# Fitting an antibody Fv to the mixed surface of Rpo5

This site on DNA-directed RNA polymerase subunit Rpo5 mixes aromatic and aliphatic side chains with charged groups and loop backbone. A binder must cover the greasy parts without stranding the polar groups that it takes away from water.

Target sequence: MTKKFNVLEHELVPDHILLTEEETQEVLKKYGITRGQLPKIKASDVVVKQIGAKPGDVIKIIRKSLTAGRAVAYRLVIE

Starting Fv: VH: QVQLVQSGGGLVKPGGSLRLSCAASGFTISYGKMSWIRQAPGKGLEWVSDIETSSDAAEYADFVKGRLTISRDNVKNSMYLHMNSLRVEDTAVYYCARDDGIFDVWGQGTLVTVSA VL: EIVMTQSPGTLSLSPGETATLSCRASQMVFEGSLAWYQQRRGQAPRLLIYGTSNRATDTPDRFRGSGSGTDFILTISRLEPEDFAVYYCQYGMLTPPTFGQGTKLEIK

Folding the sequences together gives this model.
Amino acid sequence: MTKKFNVLEHELVPDHILLTEEETQEVLKKYGITRGQLPKIKASDVVVKQIGAKPGDVIKIIRKSLTAGRAVAYRLVIE
Amino acid sequence: QVQLVQSGGGLVKPGGSLRLSCAASGFTISYGKMSWIRQAPGKGLEWVSDIETSSDAAEYADFVKGRLTISRDNVKNSMYLHMNSLRVEDTAVYYCARDDGIFDVWGQGTLVTVSA
Amino acid sequence: EIVMTQSPGTLSLSPGETATLSCRASQMVFEGSLAWYQQRRGQAPRLLIYGTSNRATDTPDRFRGSGSGTDFILTISRLEPEDFAVYYCQYGMLTPPTFGQGTKLEIK
Repeated sequence: MTKKFNVLEHELVPDHILLTEEETQEVLKKYGITRGQLPKIKASDVVVKQIGAKPGDVIKIIRKSLTAGRAVAYRLVIE
Repeated sequence: QVQLVQSGGGLVKPGGSLRLSCAASGFTISYGKMSWIRQAPGKGLEWVSDIETSSDAAEYADFVKGRLTISRDNVKNSMYLHMNSLRVEDTAVYYCARDDGIFDVWGQGTLVTVSA
Repeated sequence: EIVMTQSPGTLSLSPGETATLSCRASQMVFEGSLAWYQQRRGQAPRLLIYGTSNRATDTPDRFRGSGSGTDFILTISRLEPEDFAVYYCQYGMLTPPTFGQGTKLEIK
């Protein structure tokens, strides 16, 4: 039985984008930080599962809001 | 009409416990991040804890040392701060906030006073 | 471990003047996670500026944010009585998110 991952997404849910390793290293180098300094999100998270992210991956999150515009954040996937 | 409404708080003795509540309306807390931020009298803003509401992944400031626990109830659209082993230095106004790396929605604040 | 340092600690000005508030990061920051908050006496903070320079909803156009790298500025033109408050910068890319210690803008 196939899960309905796309049904769980709501238009108010922020976009979750799985970065490649190259993209991750570019972000970390640009800001002089390590993966461990990023805020964490669990691999058990429904959205993380839906985009196929695994522990150690970095996710870019983009929220579009009529009130606050566009915000970009990063998360490290952990167990 | 996006709003966070807080409740709980009050006066407790050192070693006591409290539960703070933060109810959201006009948006769902699901699939997002929620935070607690505190402000001691006459002092600045200090992050306390946050939670990724879809997975219960939580983080805490070092100064709480396992005494505080953040939780959420996505059905009630609410977040909580469970405070135990309270100390005088925990006296502050506690704010809940919606967190996307910036805090775009704030609750009205709840005063916690820890006094012998 | 990013430290956000605001200056001055207190700024005394009169209505109609222009305030310039500084926020310096201890290392280069992602401008998309740099924000400014206003806290009037007895009230919760409110978002003024996000992404370094974008005004939040209901932020008057006399509030302008700028900066890059490690140096960020909030400029408040034509000060109104309600603008005399405490202002915080904040950076949210890392854990923990960090606030500056605040700048109190007080009436001269």

All structures and binding effects here are computed predictions, not measurements. H: and L: mark the binder's heavy and light chains, each numbered sequentially, and unprefixed residues belong to the target. The reference is the best design so far, initially the starting Fv.

## Trial 1

The mutations are H:S55K, L:Q27F and L:M93V. H:S55 rests against D45, L:Q27 grazes Y31, G32 and I33, and L:M93 lies against Y31, I33 and Y74. Given these changes, the binder is predicted to bind worse. The model cannot place it reliably, so blame is uncertain, though valine may be too short to replace methionine.

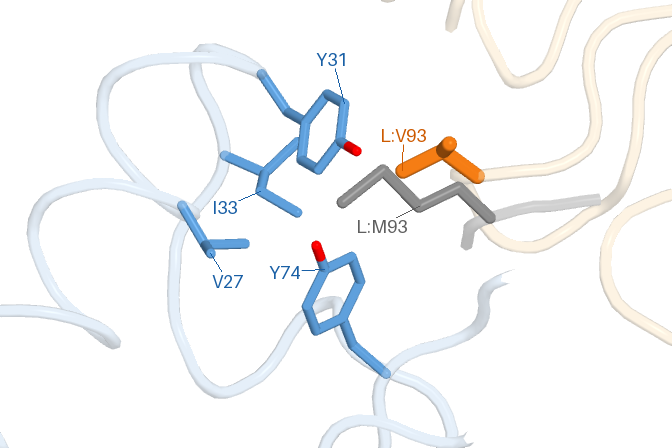
L:M93V beside V27, Y31, I33 and Y74, with the old side chain gray, the new one orange and target residues blue. In every panel, a dashed line is a polar contact in that particular model; only those that persist from model to model count as bonds in the text.

## Trial 2

H:E52D shortens the acid that forms a salt bridge with R75, while L:A56Y enlarges a residue that brushes T67. Carrying both, the modelled complex appears less stable than the reference. No dependable pose emerges, and lost reach cannot be separated from added bulk.

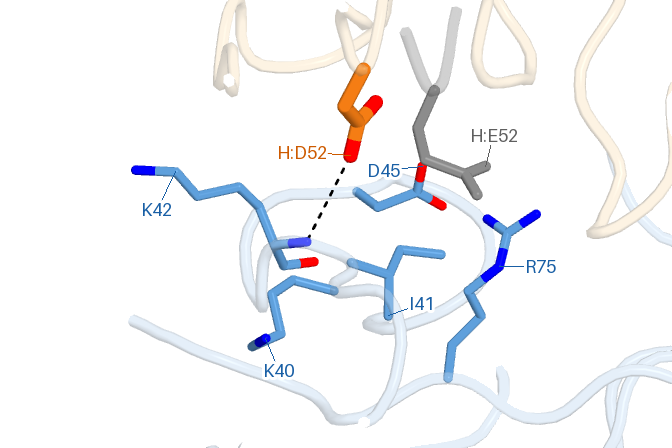
H:E52D with K40, I41, K42, D45 and R75.

## Trial 3

H:R98L removes a CDR-H3 positive charge close to R63. In this model, binding appears no better or worse. The leucine leans on R63, H:V2 meets L66, and H:D104 gains a backbone hydrogen bond with T67. The apparent repulsion may cost little, and the arginine stays.

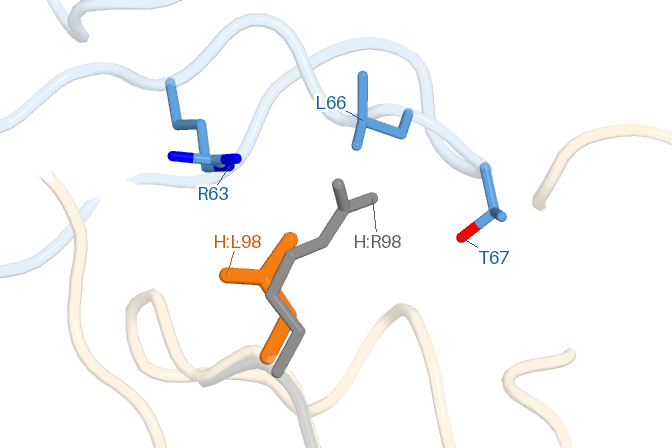
H:R98L with R63, L66 and T67.

## Trial 4

H:S55G and H:A57E alter residues touching D45 and K42, respectively, and L:F30P replaces a ring lying against Y31, V72 and Y74. The predicted consequence for complex formation is a loss. The pose is unreliable, but proline could hardly cover the same hydrophobic area, and both it and glycine may disturb their loops.

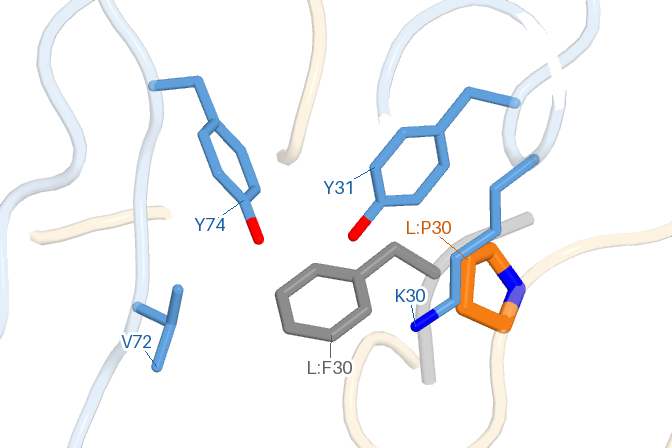
L:F30P with K30, Y31, V72 and Y74.

## Trial 5

L:V29D puts an acid at a glancing contact with Y31. L:Y50R replaces a framework tyrosine that touches A68 and hydrogen-bonds to its backbone. According to the prediction, this variant binds worse than the reference. Its placement is uncertain, but either charge could be costly in a previously neutral contact.

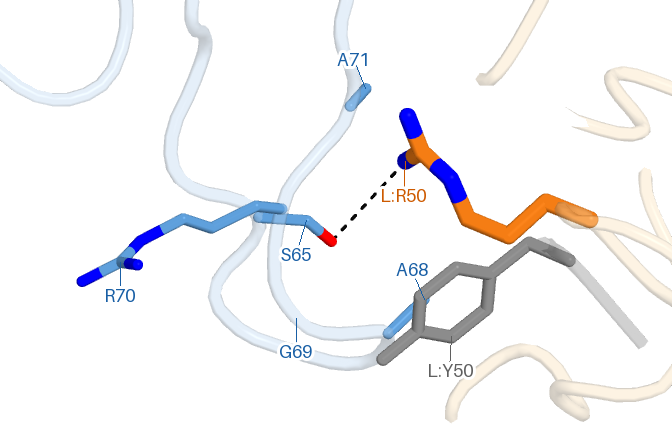
L:Y50R with S65, A68, G69, R70 and A71.

## Trial 6

H:R98P removes the positive charge near R63, and H:D100K replaces that arginine's salt-bridge partner. With this pair, predicted binding weakens. There is no trustworthy pose to inspect. Since leucine is tolerated at H:98, I suspect the charge reversal or proline's backbone constraint.

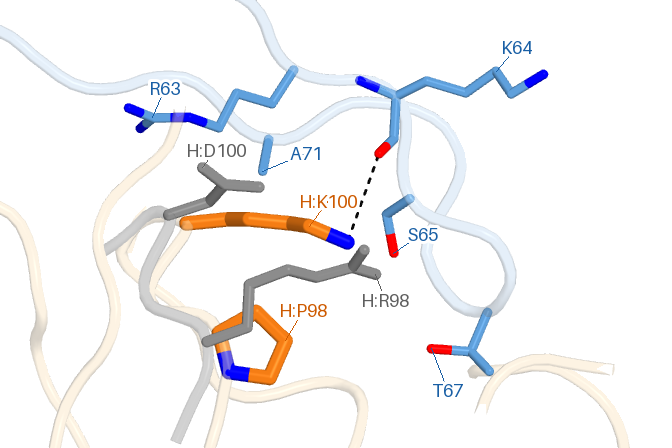
H:D100K and H:R98P with R63, S65, T67 and A71.

## Trial 7

H:D100E lengthens the acid paired with R63. L:T95V swaps a hydroxyl for a methyl on a residue whose backbone hydrogen-bonds to that of Q37. The modelled complex appears more stable, and this becomes the reference.

Both interactions survive, L:V95 adds contact with P39, and H:R98 no longer sits close to R63. Extra nonpolar contact and easier charge pairing are both plausible explanations, and neither mutation can take sole credit.

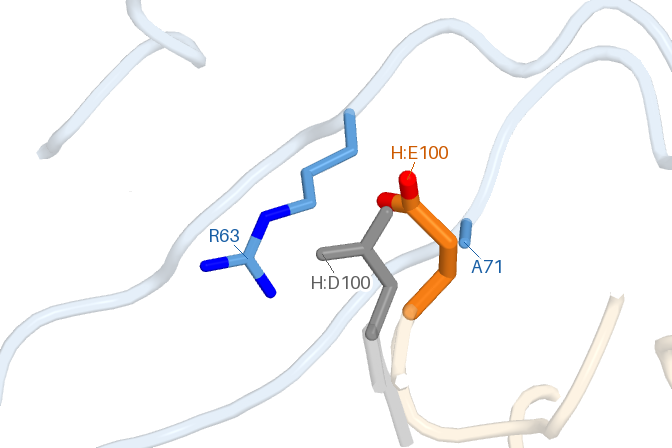
H:D100E with R63 and A71.

## Trial 8

H:D104Q neutralizes an aspartate hydrogen-bonded to S65, and L:F30P again removes the ring from Y31, V72 and Y74. In this model, the binder appears far worse at binding. No convincing arrangement is found, and the damage may come from either contact region or both.

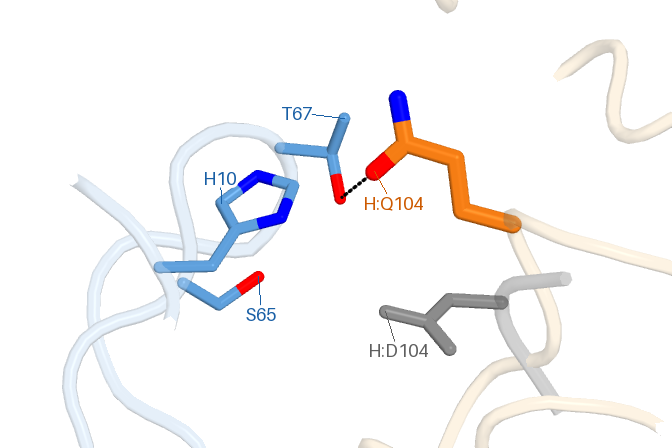
H:D104Q with H10, S65 and T67.

## Trial 9

L:F30V shrinks that same ring, while L:S33M enlarges a serine at the edge of V72. The computed effect on complex formation is a large loss. The pose is unresolved, but methionine evidently offers no rescue and might itself crowd the patch.

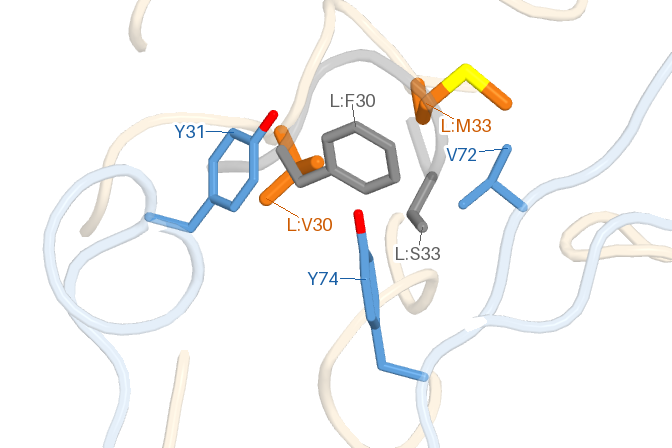
L:F30V and L:S33M with Y31, V72 and Y74.

## Trial 10

L:L94V trims a CDR-L3 leucine that touches I33 and Q37. The prediction has this variant binding better, making it the new reference.

Valine keeps both partners. Across the interface, H:E52 gains contact with I41, and H:Y31 trades V7 for V47. The smaller, branched side chain may let the Fv seat differently, an effect attributable here to a single mutation.

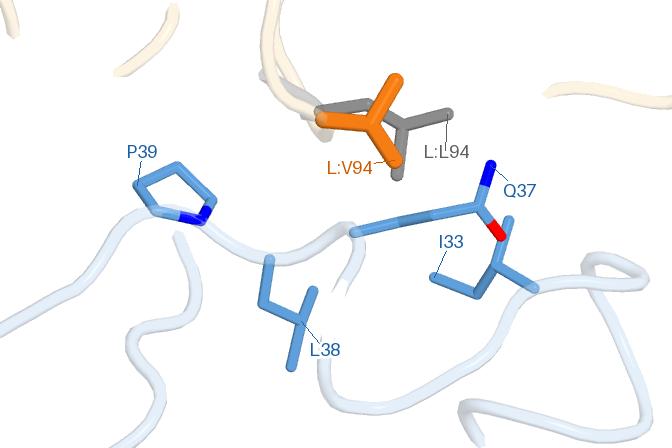
L:L94V with I33, Q37, L38 and P39.

## Trial 11

H:E100D shortens the partner of R63 again. L:F30V and L:M93F change the residues that share Y31 and Y74 and also reach V72 and I33, respectively. So altered, the binder will likely bind worse, the model predicts.

The aspartate keeps the salt bridge and adds contact with A71. However, L:V30 touches only K30, and L:F93 only Y31. Uncovering the hydrophobic patch is the likely cost, and a ring at L:93 does not appear to replace one at L:30.

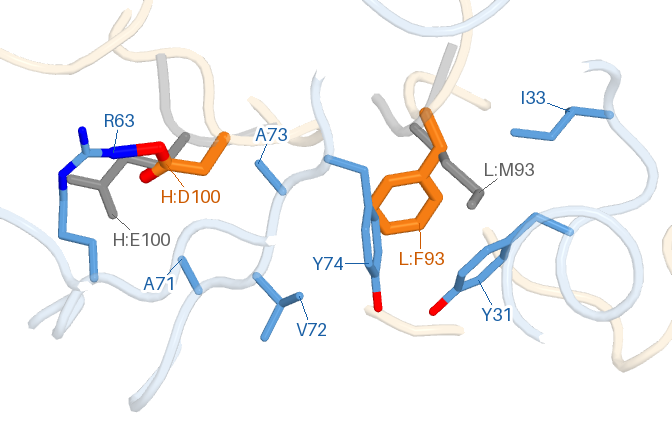
L:M93F and H:E100D with Y31, I33, R63, A71, V72 and Y74.

## Trial 12

H:I29L, H:A58T and L:P97S change residues with no persistent target contact. Carrying them, the complex is predicted to be more stable, and all three enter the reference.

The new residues also stay off the target. H:Y31 regains V7, and H:K33 now rests against R75 without the earlier close approach of charges. Yet H:E52 loses its salt bridge to R75 and nears the acidic D45. These mixed changes do not explain the gain, which may come from loop shape.

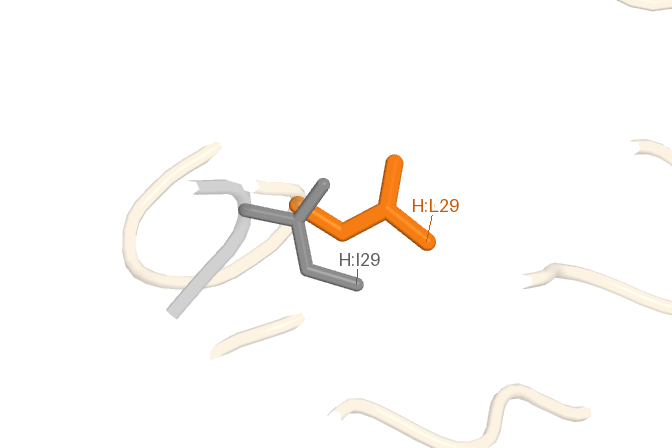
H:I29L, with no target residue close enough to draw.

## Trial 13

L:N54S shortens a CDR-L2 residue that has no lasting hold on the target. Modelled binding appears about the same. The serine makes no steady contact either, and although H:R98 gains a hydrogen bond to S65, the reference is unchanged.

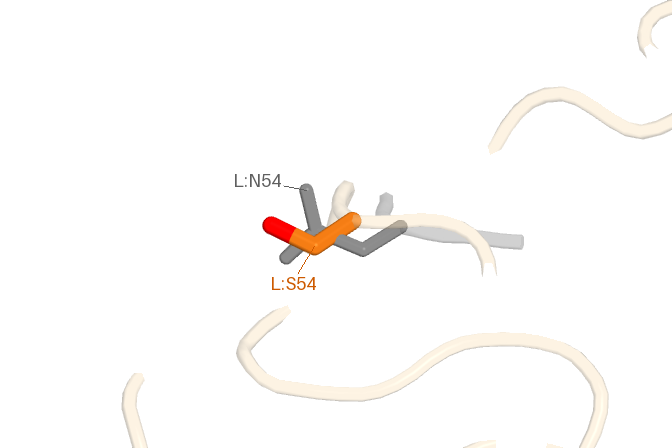
L:N54S, with no target residue near enough to show.

## Trial 14

L:N54S returns together with L:T52A, at another CDR-L2 position without steady target contact. The predicted result for complex formation is a gain, and both are kept.

Neither new residue engages the target. Because L:N54S alone is neutral, the benefit points to L:T52A or the combination. The contacts offer no explanation, though the loop facing T67 might settle more easily.

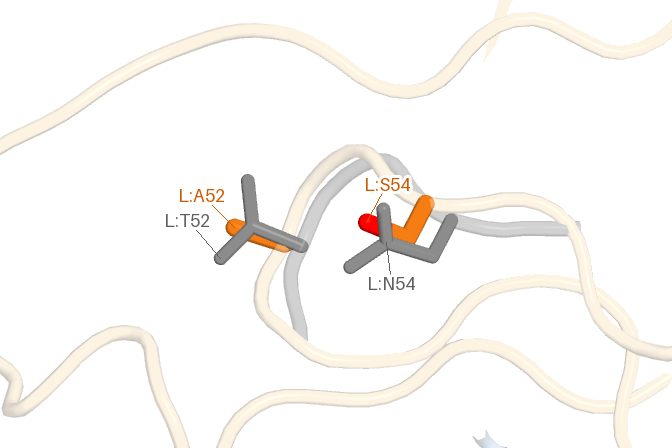
L:T52A and L:N54S, with no target residue within drawing range.

## Trial 15

H:A57S changes a residue now touching K40. H:D104H replaces the acid that hydrogen-bonds to S65 and touches T67, and L:Y50F removes the hydroxyl from the tyrosine bonded to the A68 backbone. This variant is predicted to bind far worse than the reference.

H:S57 meets I41 and bonds to the K42 backbone, while H:S55 loses its own bond there. H:H104 only skims S65, and L:F50 shifts to T67 and G69 without a hydrogen bond. The backbone pairing of L:T57 with T67 also goes, as does that of H:Y31 with R63. Unravelling this polar network probably outweighs the new contacts.

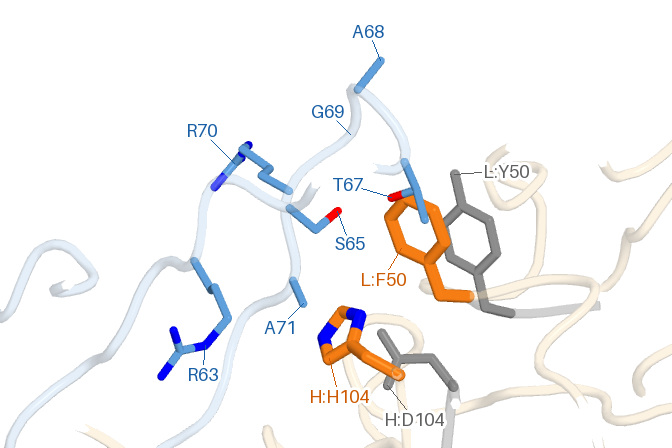
L:Y50F and H:D104H with R63, S65, T67, A68 and G69.

## Trial 16

H:Y31I replaces a tyrosine that touches V7 and V13 and bonds to R63 through its backbone. H:E52D shortens the acid now beside I41 and D45. Predicted binding comes out about the same, so neither is adopted.

Isoleucine keeps V13 and the backbone bond but loses V7, while aspartate restores a salt bridge with R75. The effects may cancel or both be small. Aspartate is therefore tolerable here, which casts some suspicion on L:A56Y in trial 2, although the background differs.

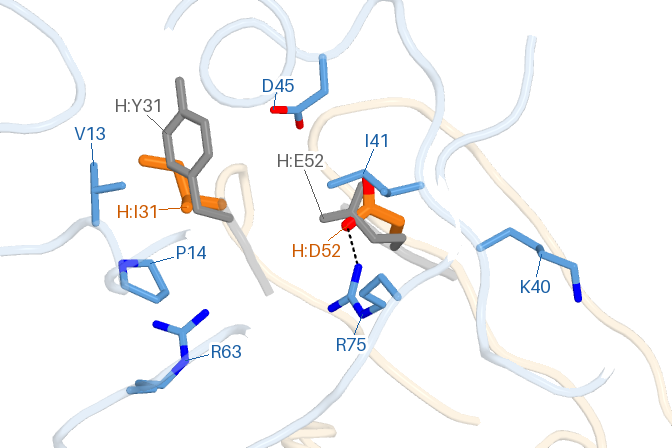
H:E52D and H:Y31I with V13, I41, D45, R63 and R75.

## What this target wants

The best design comes from trial 14 and carries H:I29L, H:A58T, H:D100E, L:T52A, L:N54S, L:L94V, L:T95V and L:P97S. It is predicted to bind far better than the start, with moderate confidence in the interface.

Final Fv: VH: QVQLVQSGGGLVKPGGSLRLSCAASGFTLSYGKMSWIRQAPGKGLEWVSDIETSSDATEYADFVKGRLTISRDNVKNSMYLHMNSLRVEDTAVYYCARDEGIFDVWGQGTLVTVSA VL: EIVMTQSPGTLSLSPGETATLSCRASQMVFEGSLAWYQQRRGQAPRLLIYGASSRATDTPDRFRGSGSGTDFILTISRLEPEDFAVYYCQYGMVVPSTFGQGTKLEIK

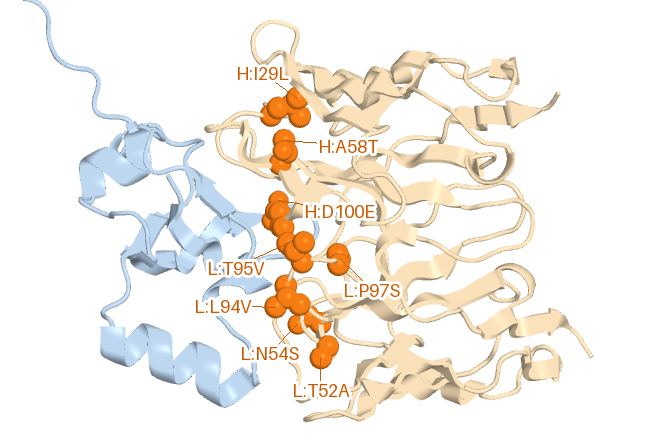
The final complex, with the target pale blue, the binder pale orange and side chains that differ from the start as orange spheres.

The predictions favor an aromatic ring at L:30 and a long, flexible hydrophobe at L:93 to cover Y31, I33, V72 and Y74. Compact valines at L:94 and L:95 suit I33, Q37 and P39, with the backbone bond to Q37 preserved.

Along the stretch from S65 to A68, they favor hydrogen bonding from H:D104, L:Y50 and L:T57. An acid is preferred at H:100 beside R63, although the final model shows packing there without a steady salt bridge. CDR-H2 contributes serines at H:54 and H:55 near D45 and K42, and H:E59 pairs with K40. H:31, H:52 and H:98 appear more forgiving, and small changes outside the contacts can help.

The predictions argue against shrinking L:F30, placing a positive charge at H:100, or replacing H:D104 or L:Y50. Each warning comes from combined mutations, so individual contributions remain uncertain.